Side-chain preferences of a minibinder against a bacterial endonuclease

The target is a bacterial endonuclease, or possibly one domain of it. Its binding site comprises one face of a helix, a neighbouring strand and nearby loops.

Target sequence: MKEFIEKSNQAAAAYLNRRGYEIVEQPWEDDIDSPVSIVAQDEDALVFVSVAARRNSDSFPPEHVNQEELEGFAISWLKDNRDHADCAIRFDRIGLLLISPDRALIRHHVNAWGSCV

Starting 72-residue binder: GKVIISLFEEDGESELAVAIFDDNGNVYAAEYFKNARNLFKLFEMIAKRRGYSSIHKMPFSQQKKLFLHLKQ

This is the structural model for those sequences.
Amino acid sequence: MKEFIEKSNQAAAAYLNRRGYEIVEQPWEDDIDSPVSIVAQDEDALVFVSVAARRNSDSFPPEHVNQEELEGFAISWLKDNRDHADCAIRFDRIGLLLISPDRALIRHHVNAWGSCV
Amino acid sequence: GKVIISLFEEDGESELAVAIFDDNGNVYAAEYFKNARNLFKLFEMIAKRRGYSSIHKMPFSQQKKLFLHLKQ
């Protein structure tokens, strides 16, 4: 029953690729409960992307993330991944609304650091 | 207690030094990370989000929590 979450994260990664982002890592593959699903590079920015998905609804999912968990993830990741020292740091949020098995609406909030959703 | 977080840069290299001192002024913990400019930037972003002008203005308990993420 994790198929829905996996398809949603895969769709978010595909969307980011189509927007020209380079996918660096997909933490959801190792921990489905990770506060960051995708780490990507957008030009000179290293982007931590949180993904929320919903199906069978008329509205996008709530895009809450535990701020302390998000901060802890990024600190630990940057500590272990020091090849990106010159990149700016950015946090994005992606909301997916699955309207059918093959179709999703996407809402991408660029630079959502500190935003309340 | 007290936390000192410093970014040192020289000749294109950088090093982040983090040291925690107890109430008696003894070093409780110290860590050093090369090529950690963006990690320092992240600490400053966190401080600003919480309403502080810099990482040095955060209460000790908050700084210690950030440091613990570095130790895993």

On the target, Ala74, Ile75, Leu78, Ile89, Phe91 and Trp113 form a hydrophobic surface bordered by Glu71, Lys79 and Arg82. The binder meets it with two helices and its third strand. All structures and outcomes here are predictions from a structural model and have not been verified by measurement. Each trial mutates the working design, the best so far, and is compared with it.

1. Leu66Arg gives a large predicted loss of binding relative to the working design. Leu66, in the binder's second helix, rests against target Ile75, and with arginine no reliable complex is modelled. A charge is probably poorly accommodated against this nonpolar side chain.

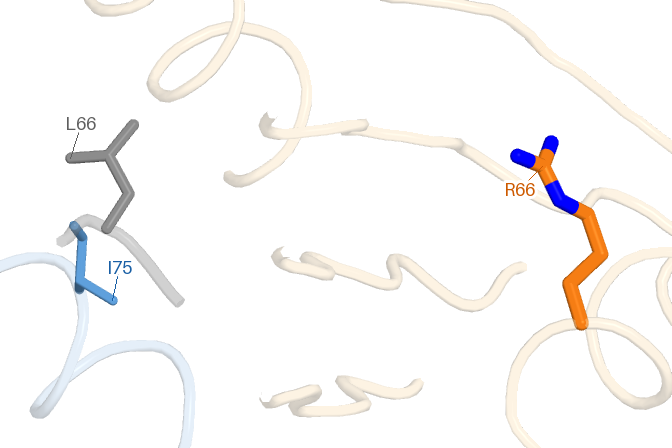
Leu66Arg is overlaid on the earlier design's pose near target Ile75, with the old side chain gray, the new one orange and the target blue. Throughout, dashed lines are the polar contacts of just the one model drawn; some don't hold up in repeat predictions, and the text doesn't count them.

2. Variant Phe33Tyr/Arg49Thr is predicted to bind about as well as the working design. In the third strand, tyrosine preserves the ring's packing against target Lys79 and Arg82. In the first helix, Thr49 replaces arginine's packing against target Gln67, Trp113 and Gly114 with a hydrogen bond to Trp113. The pair appears tolerated but is not kept.

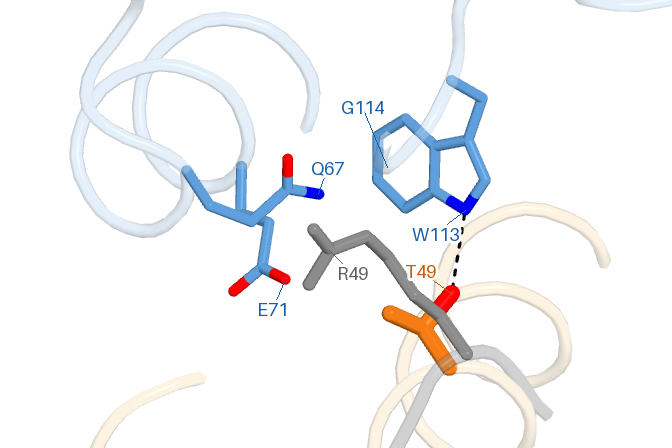
Arg49Thr is shown with target Gln67, Glu71, Trp113 and Gly114.

3. As far as predicted binding goes, Asn38Asp/Arg49Tyr is highly detrimental. Asn38, in the first helix, lies against target Leu78, Ala85 and Ile89 and hydrogen-bonds to the backbone of target His84. The variant cannot be placed with confidence. Aspartate's inability to donate a side-chain hydrogen bond may be responsible, but so may the bulky ring at position 49.

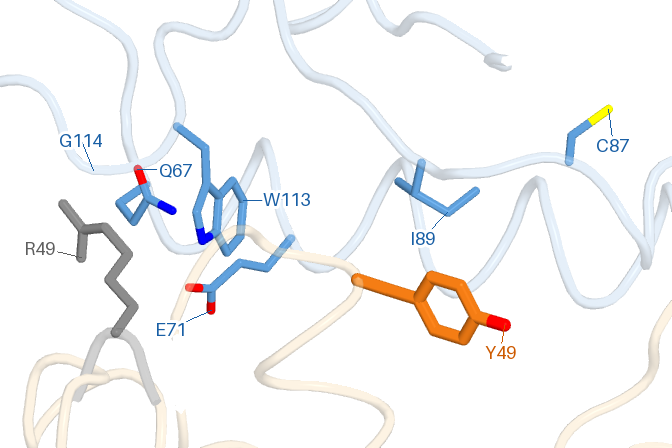
Arg49Tyr is overlaid on the earlier pose near target Gln67, Trp113 and Gly114.

4. Met45Asp pushes predicted binding downward. Met45 reaches from the first helix to target Ile89, Phe91 and Trp113, whereas aspartate only grazes Ile89. Binder Arg49 also loses contact with target Gln67. A short, charged side chain probably suits this hydrophobic patch poorly.

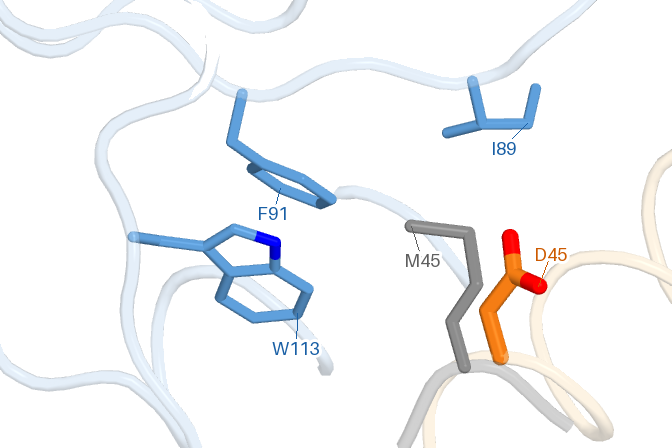
Met45Asp is shown with target Ile89, Phe91 and Trp113.

5. Met45Leu seems to leave predicted affinity intact. Leucine retains only the packing against target Ile89, and binder Arg49 again loses target Gln67. Aspartate's penalty therefore more likely reflects its charge or poor coverage of Ile89 than the missing aromatic contacts. Met45 stays.

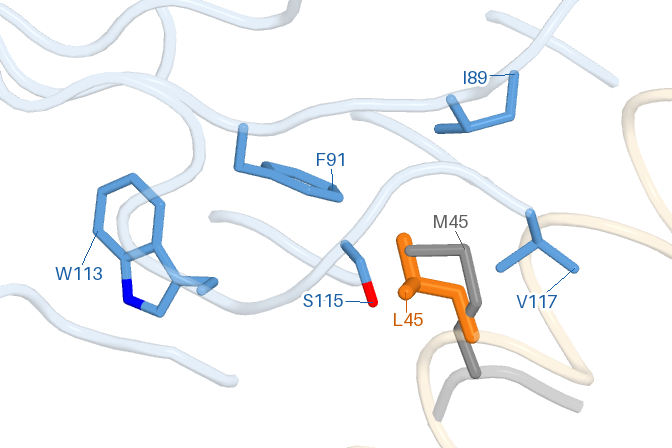
Met45Leu is shown with target Ile89, Phe91 and Trp113.

6. The calculations indicate that Tyr28Glu/Phe67Val favors complex formation. Neither position, in the third strand and second helix respectively, touches the target consistently before or after mutation. Direct contacts do not explain the gain, and neither mutation can be credited alone. Both enter the working design.

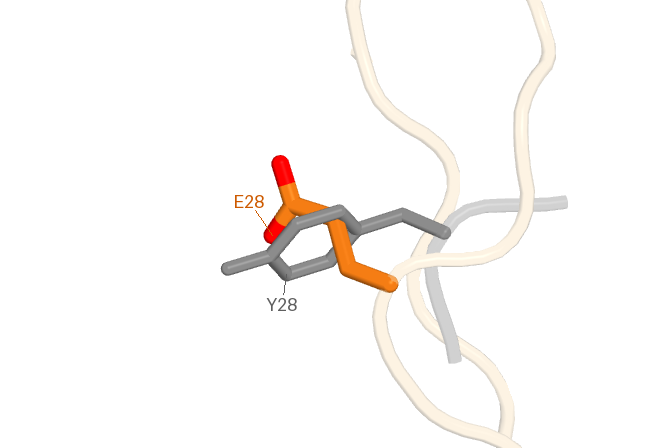
Tyr28Glu is shown with no target residue close enough to draw.

7. For Asn38Trp/Leu70Trp, the predicted result is a large loss of binding. In the working design, Asn38 now hydrogen-bonds to the target backbone at Ala85 and Cys87, while Leu70 in the second helix sits against target Ile75 and Lys79. The variant has no dependable binding mode, possibly because one or both tryptophans crowd the interface.

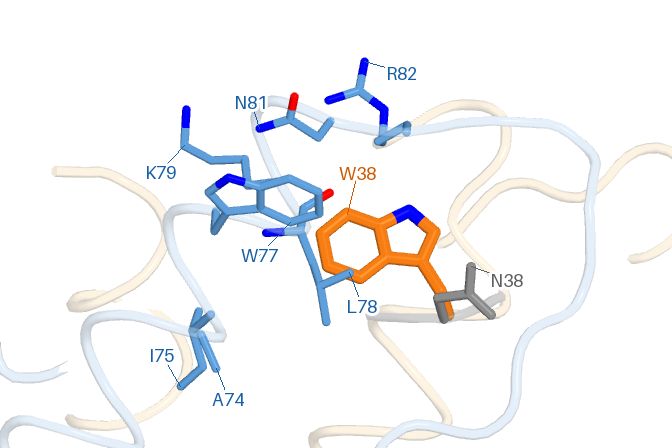
Asn38Trp is overlaid on the earlier pose near target Leu78, Lys79 and Arg82.

8. Variant Phe8Arg behaves in the model much like the working design. Neither side chain at this first-strand position makes lasting contact with the target, which may explain why a charge is tolerated. Binder Leu42 gains contact with target Ile89, without evident benefit, and Phe8 stays.

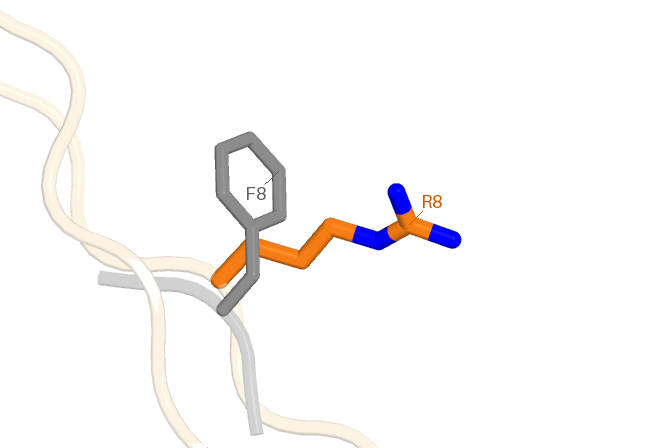
Phe8Arg is shown with no target residue close enough to draw.

9. For predicted binding, His69Asn is neutral. His69, in the second helix, covers target Gly72 and Ile75, while asparagine keeps only Ile75. The backbone of binder Leu70 gains a hydrogen bond to target Lys79, and binder Arg49 loses one to the backbone of target Gly114. These changes may offset each other, and His69 is retained.

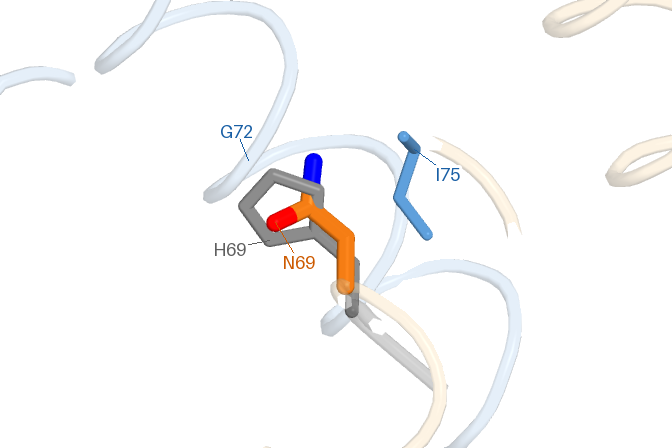
His69Asn is shown with target Gly72 and Ile75.

10. Leu39Tyr/Lys65His pushes predicted binding sharply downward. Leu39, in the first helix, nestles among target Ile75, Leu78 and Lys79, and Lys65, in the second, forms a salt bridge with target Glu68. No convincing complex emerges for the variant. Tyrosine may be too large, and the mostly uncharged histidine may forfeit the salt bridge, but their effects cannot be separated.

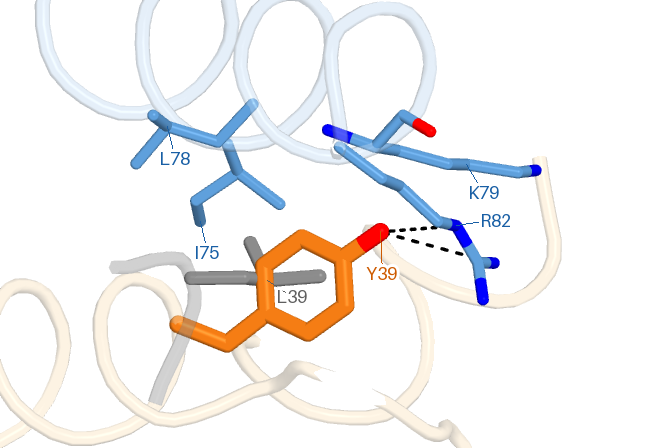
Leu39Tyr is shown with target Ile75, Leu78, Lys79 and Arg82.

11. Ile46Arg/Leu70Gln seems to diminish predicted affinity greatly. Ile46, in the first helix, contacts target Glu71, Ile75 and Trp113, and binder Leu70 also covers Ile75. The variant's placement is uncertain. Polar groups on this hydrophobic surface are a plausible cause, although either mutation could dominate.

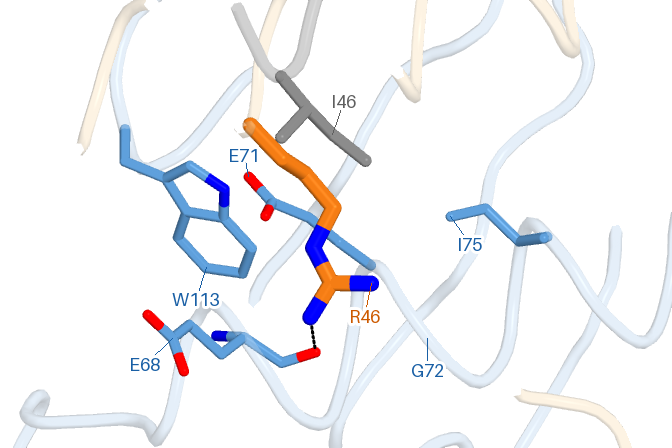
Ile46Arg is shown with target Glu71, Ile75 and Trp113.

12. The calculations indicate that Phe33Gln strongly disfavors complex formation. Glutamine still lies against target Lys79 and Arg82 and adds a hydrogen bond to Arg82. Target Lys79 gains a hydrogen bond to the backbone of binder Leu70 but loses contact with binder Leu39. These contacts do not readily explain so large a loss. Given the tolerance of tyrosine in trial 2, a flat ring against the two long, basic side chains probably matters.

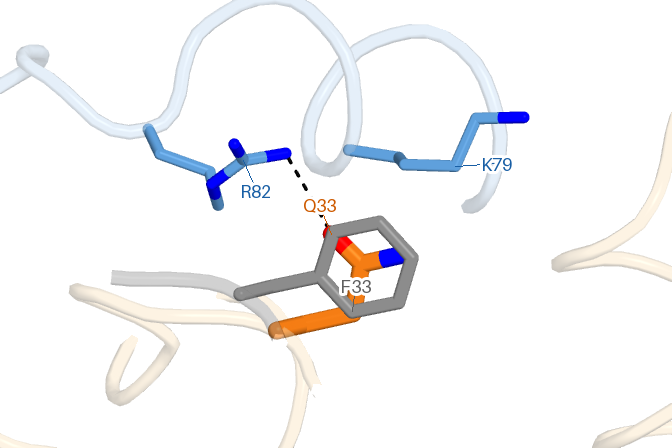
Phe33Gln is shown with target Lys79 and Arg82.

13. For Arg50Lys, the predicted result is parity with the working design. Arg50, in the first helix, forms a salt bridge with target Glu71, which lysine scarcely reaches. Binder Arg37 meanwhile gains contact with target Asp86. The bridge may contribute little, or the new contact may compensate. Arg50 stays.

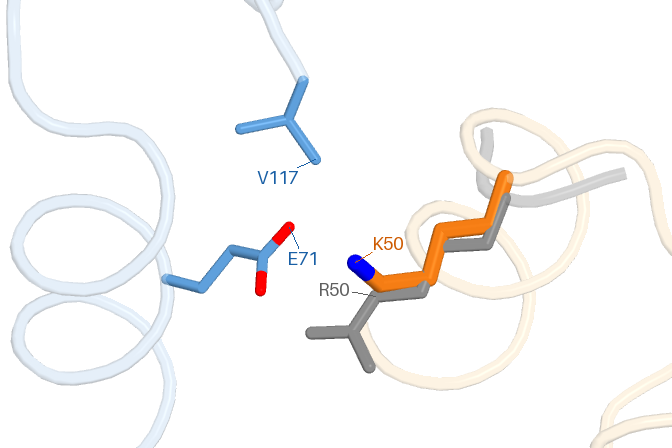
Arg50Lys is shown with target Glu71 and Val117.

14. Variant Leu39Val behaves in the model as an improved binder. Valine keeps target Leu78 and Lys79 but gives up Ile75, and the hydrogen bond from binder Arg49 shifts along the target backbone from Gly114 to Trp113. A smaller hydrophobic residue may let the helix seat better, consistent with the loss in the tyrosine-containing variant of trial 10. Val39 is carried forward.

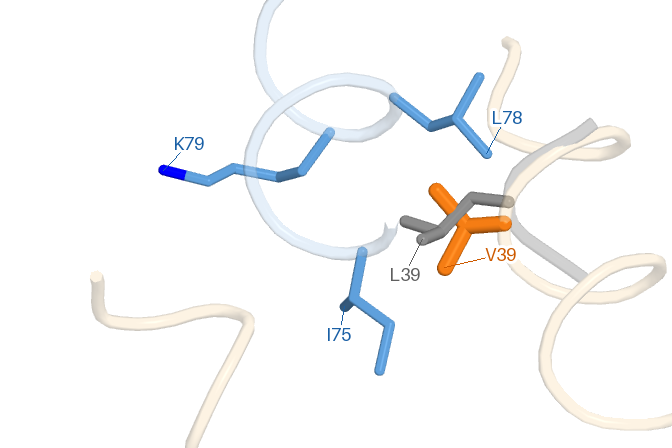
Leu39Val is shown with target Ile75, Leu78 and Lys79.

15. As far as predicted binding goes, Ala36Lys is strongly detrimental. Ala36, in the loop before the first helix, only brushes target Arg82. Lysine hydrogen-bonds to the target backbone at Leu78, Lys79 and Asn81 and leans on Lys79. However, binder Phe33 and Lys34 lose their contacts with target Arg82, and binder Val39 loses target Lys79. The long side chain apparently displaces interactions worth more than those it adds.

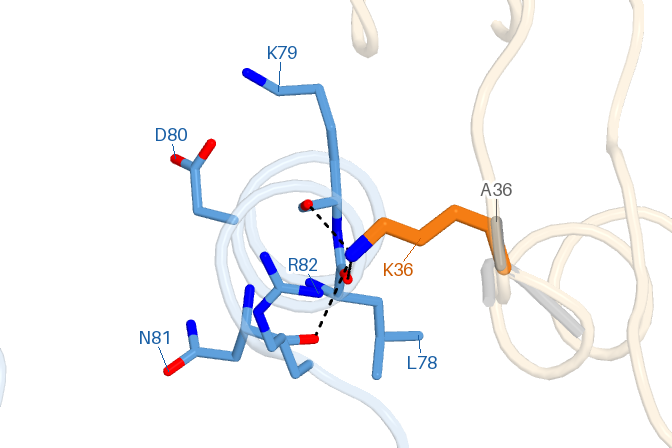
Ala36Lys is shown with target Leu78, Lys79, Asn81 and Arg82.

16. Arg49Lys leaves predicted binding essentially where it is. Lysine still rests on target Trp113 but loses the hydrogen bond to its backbone and the contact with target Gln67. Together with trial 2, this suggests that arginine is dispensable here, though the mutation is not adopted.

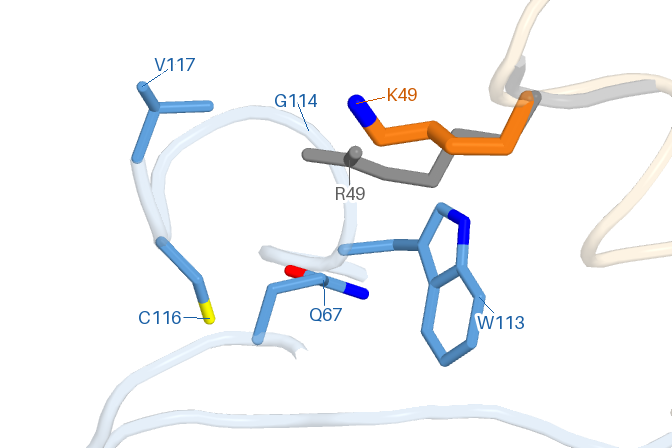
Arg49Lys is shown with target Gln67, Trp113 and Gly114.

17. Lys71Phe seems to enhance predicted affinity. Neither lysine nor phenylalanine at this position in the binder's second helix engages the target persistently, so direct contacts leave the gain unexplained. The mutation is kept.

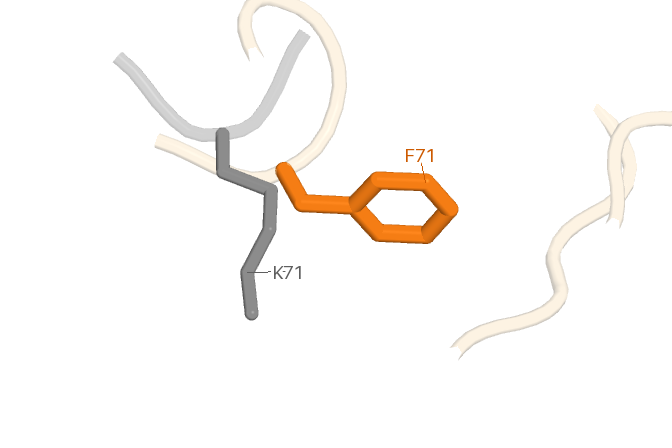
Lys71Phe is shown with no target residue close enough to draw.

The best design overall carries Tyr28Glu/Leu39Val/Phe67Val/Lys71Phe. It is predicted to bind far better than the starting design, and its interface is modelled with confidence.

Final sequence: GKVIISLFEEDGESELAVAIFDDNGNVEAAEYFKNARNVFKLFEMIAKRRGYSSIHKMPFSQQKKLVLHLFQ

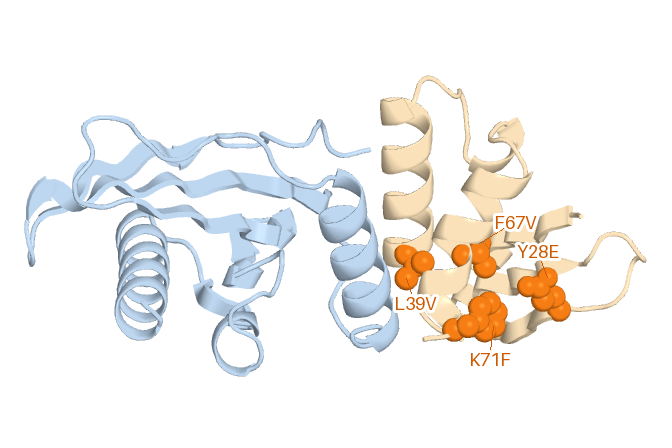
The final complex is shown with the target pale blue, the binder pale orange and the side chains that differ from the start as orange spheres.

The predictions favor a binder that covers target Ile75, Leu78, Ile89 and Trp113 with hydrophobic side chains. Binder positions 39, 45, 46, 66 and 70 supply these, along with the untested Leu42 and Phe43. Valine is preferred to leucine at 39, and methionine or leucine serves at 45. Beside this core, the predictions favor an aromatic ring at 33 against target Lys79 and Arg82, and a small residue at 36. Binder Asn38, which hydrogen-bonds to the target backbone, also seems worth keeping, although it is varied only in pairs. Binder positions 49, 50 and 69 accept some other polar residues, and positions without steady target contact can still bring predicted gains.

The changes to avoid in the binder are charges within the hydrophobic contact, as at 45 and 66, loss of the ring at 33, and a long side chain at 36. Paired mutations also caution against bulky rings at 38, 39 and 70 and polar residues at 46 and 70. An added hydrogen bond does not by itself improve predicted binding, particularly when neighbouring packing is lost.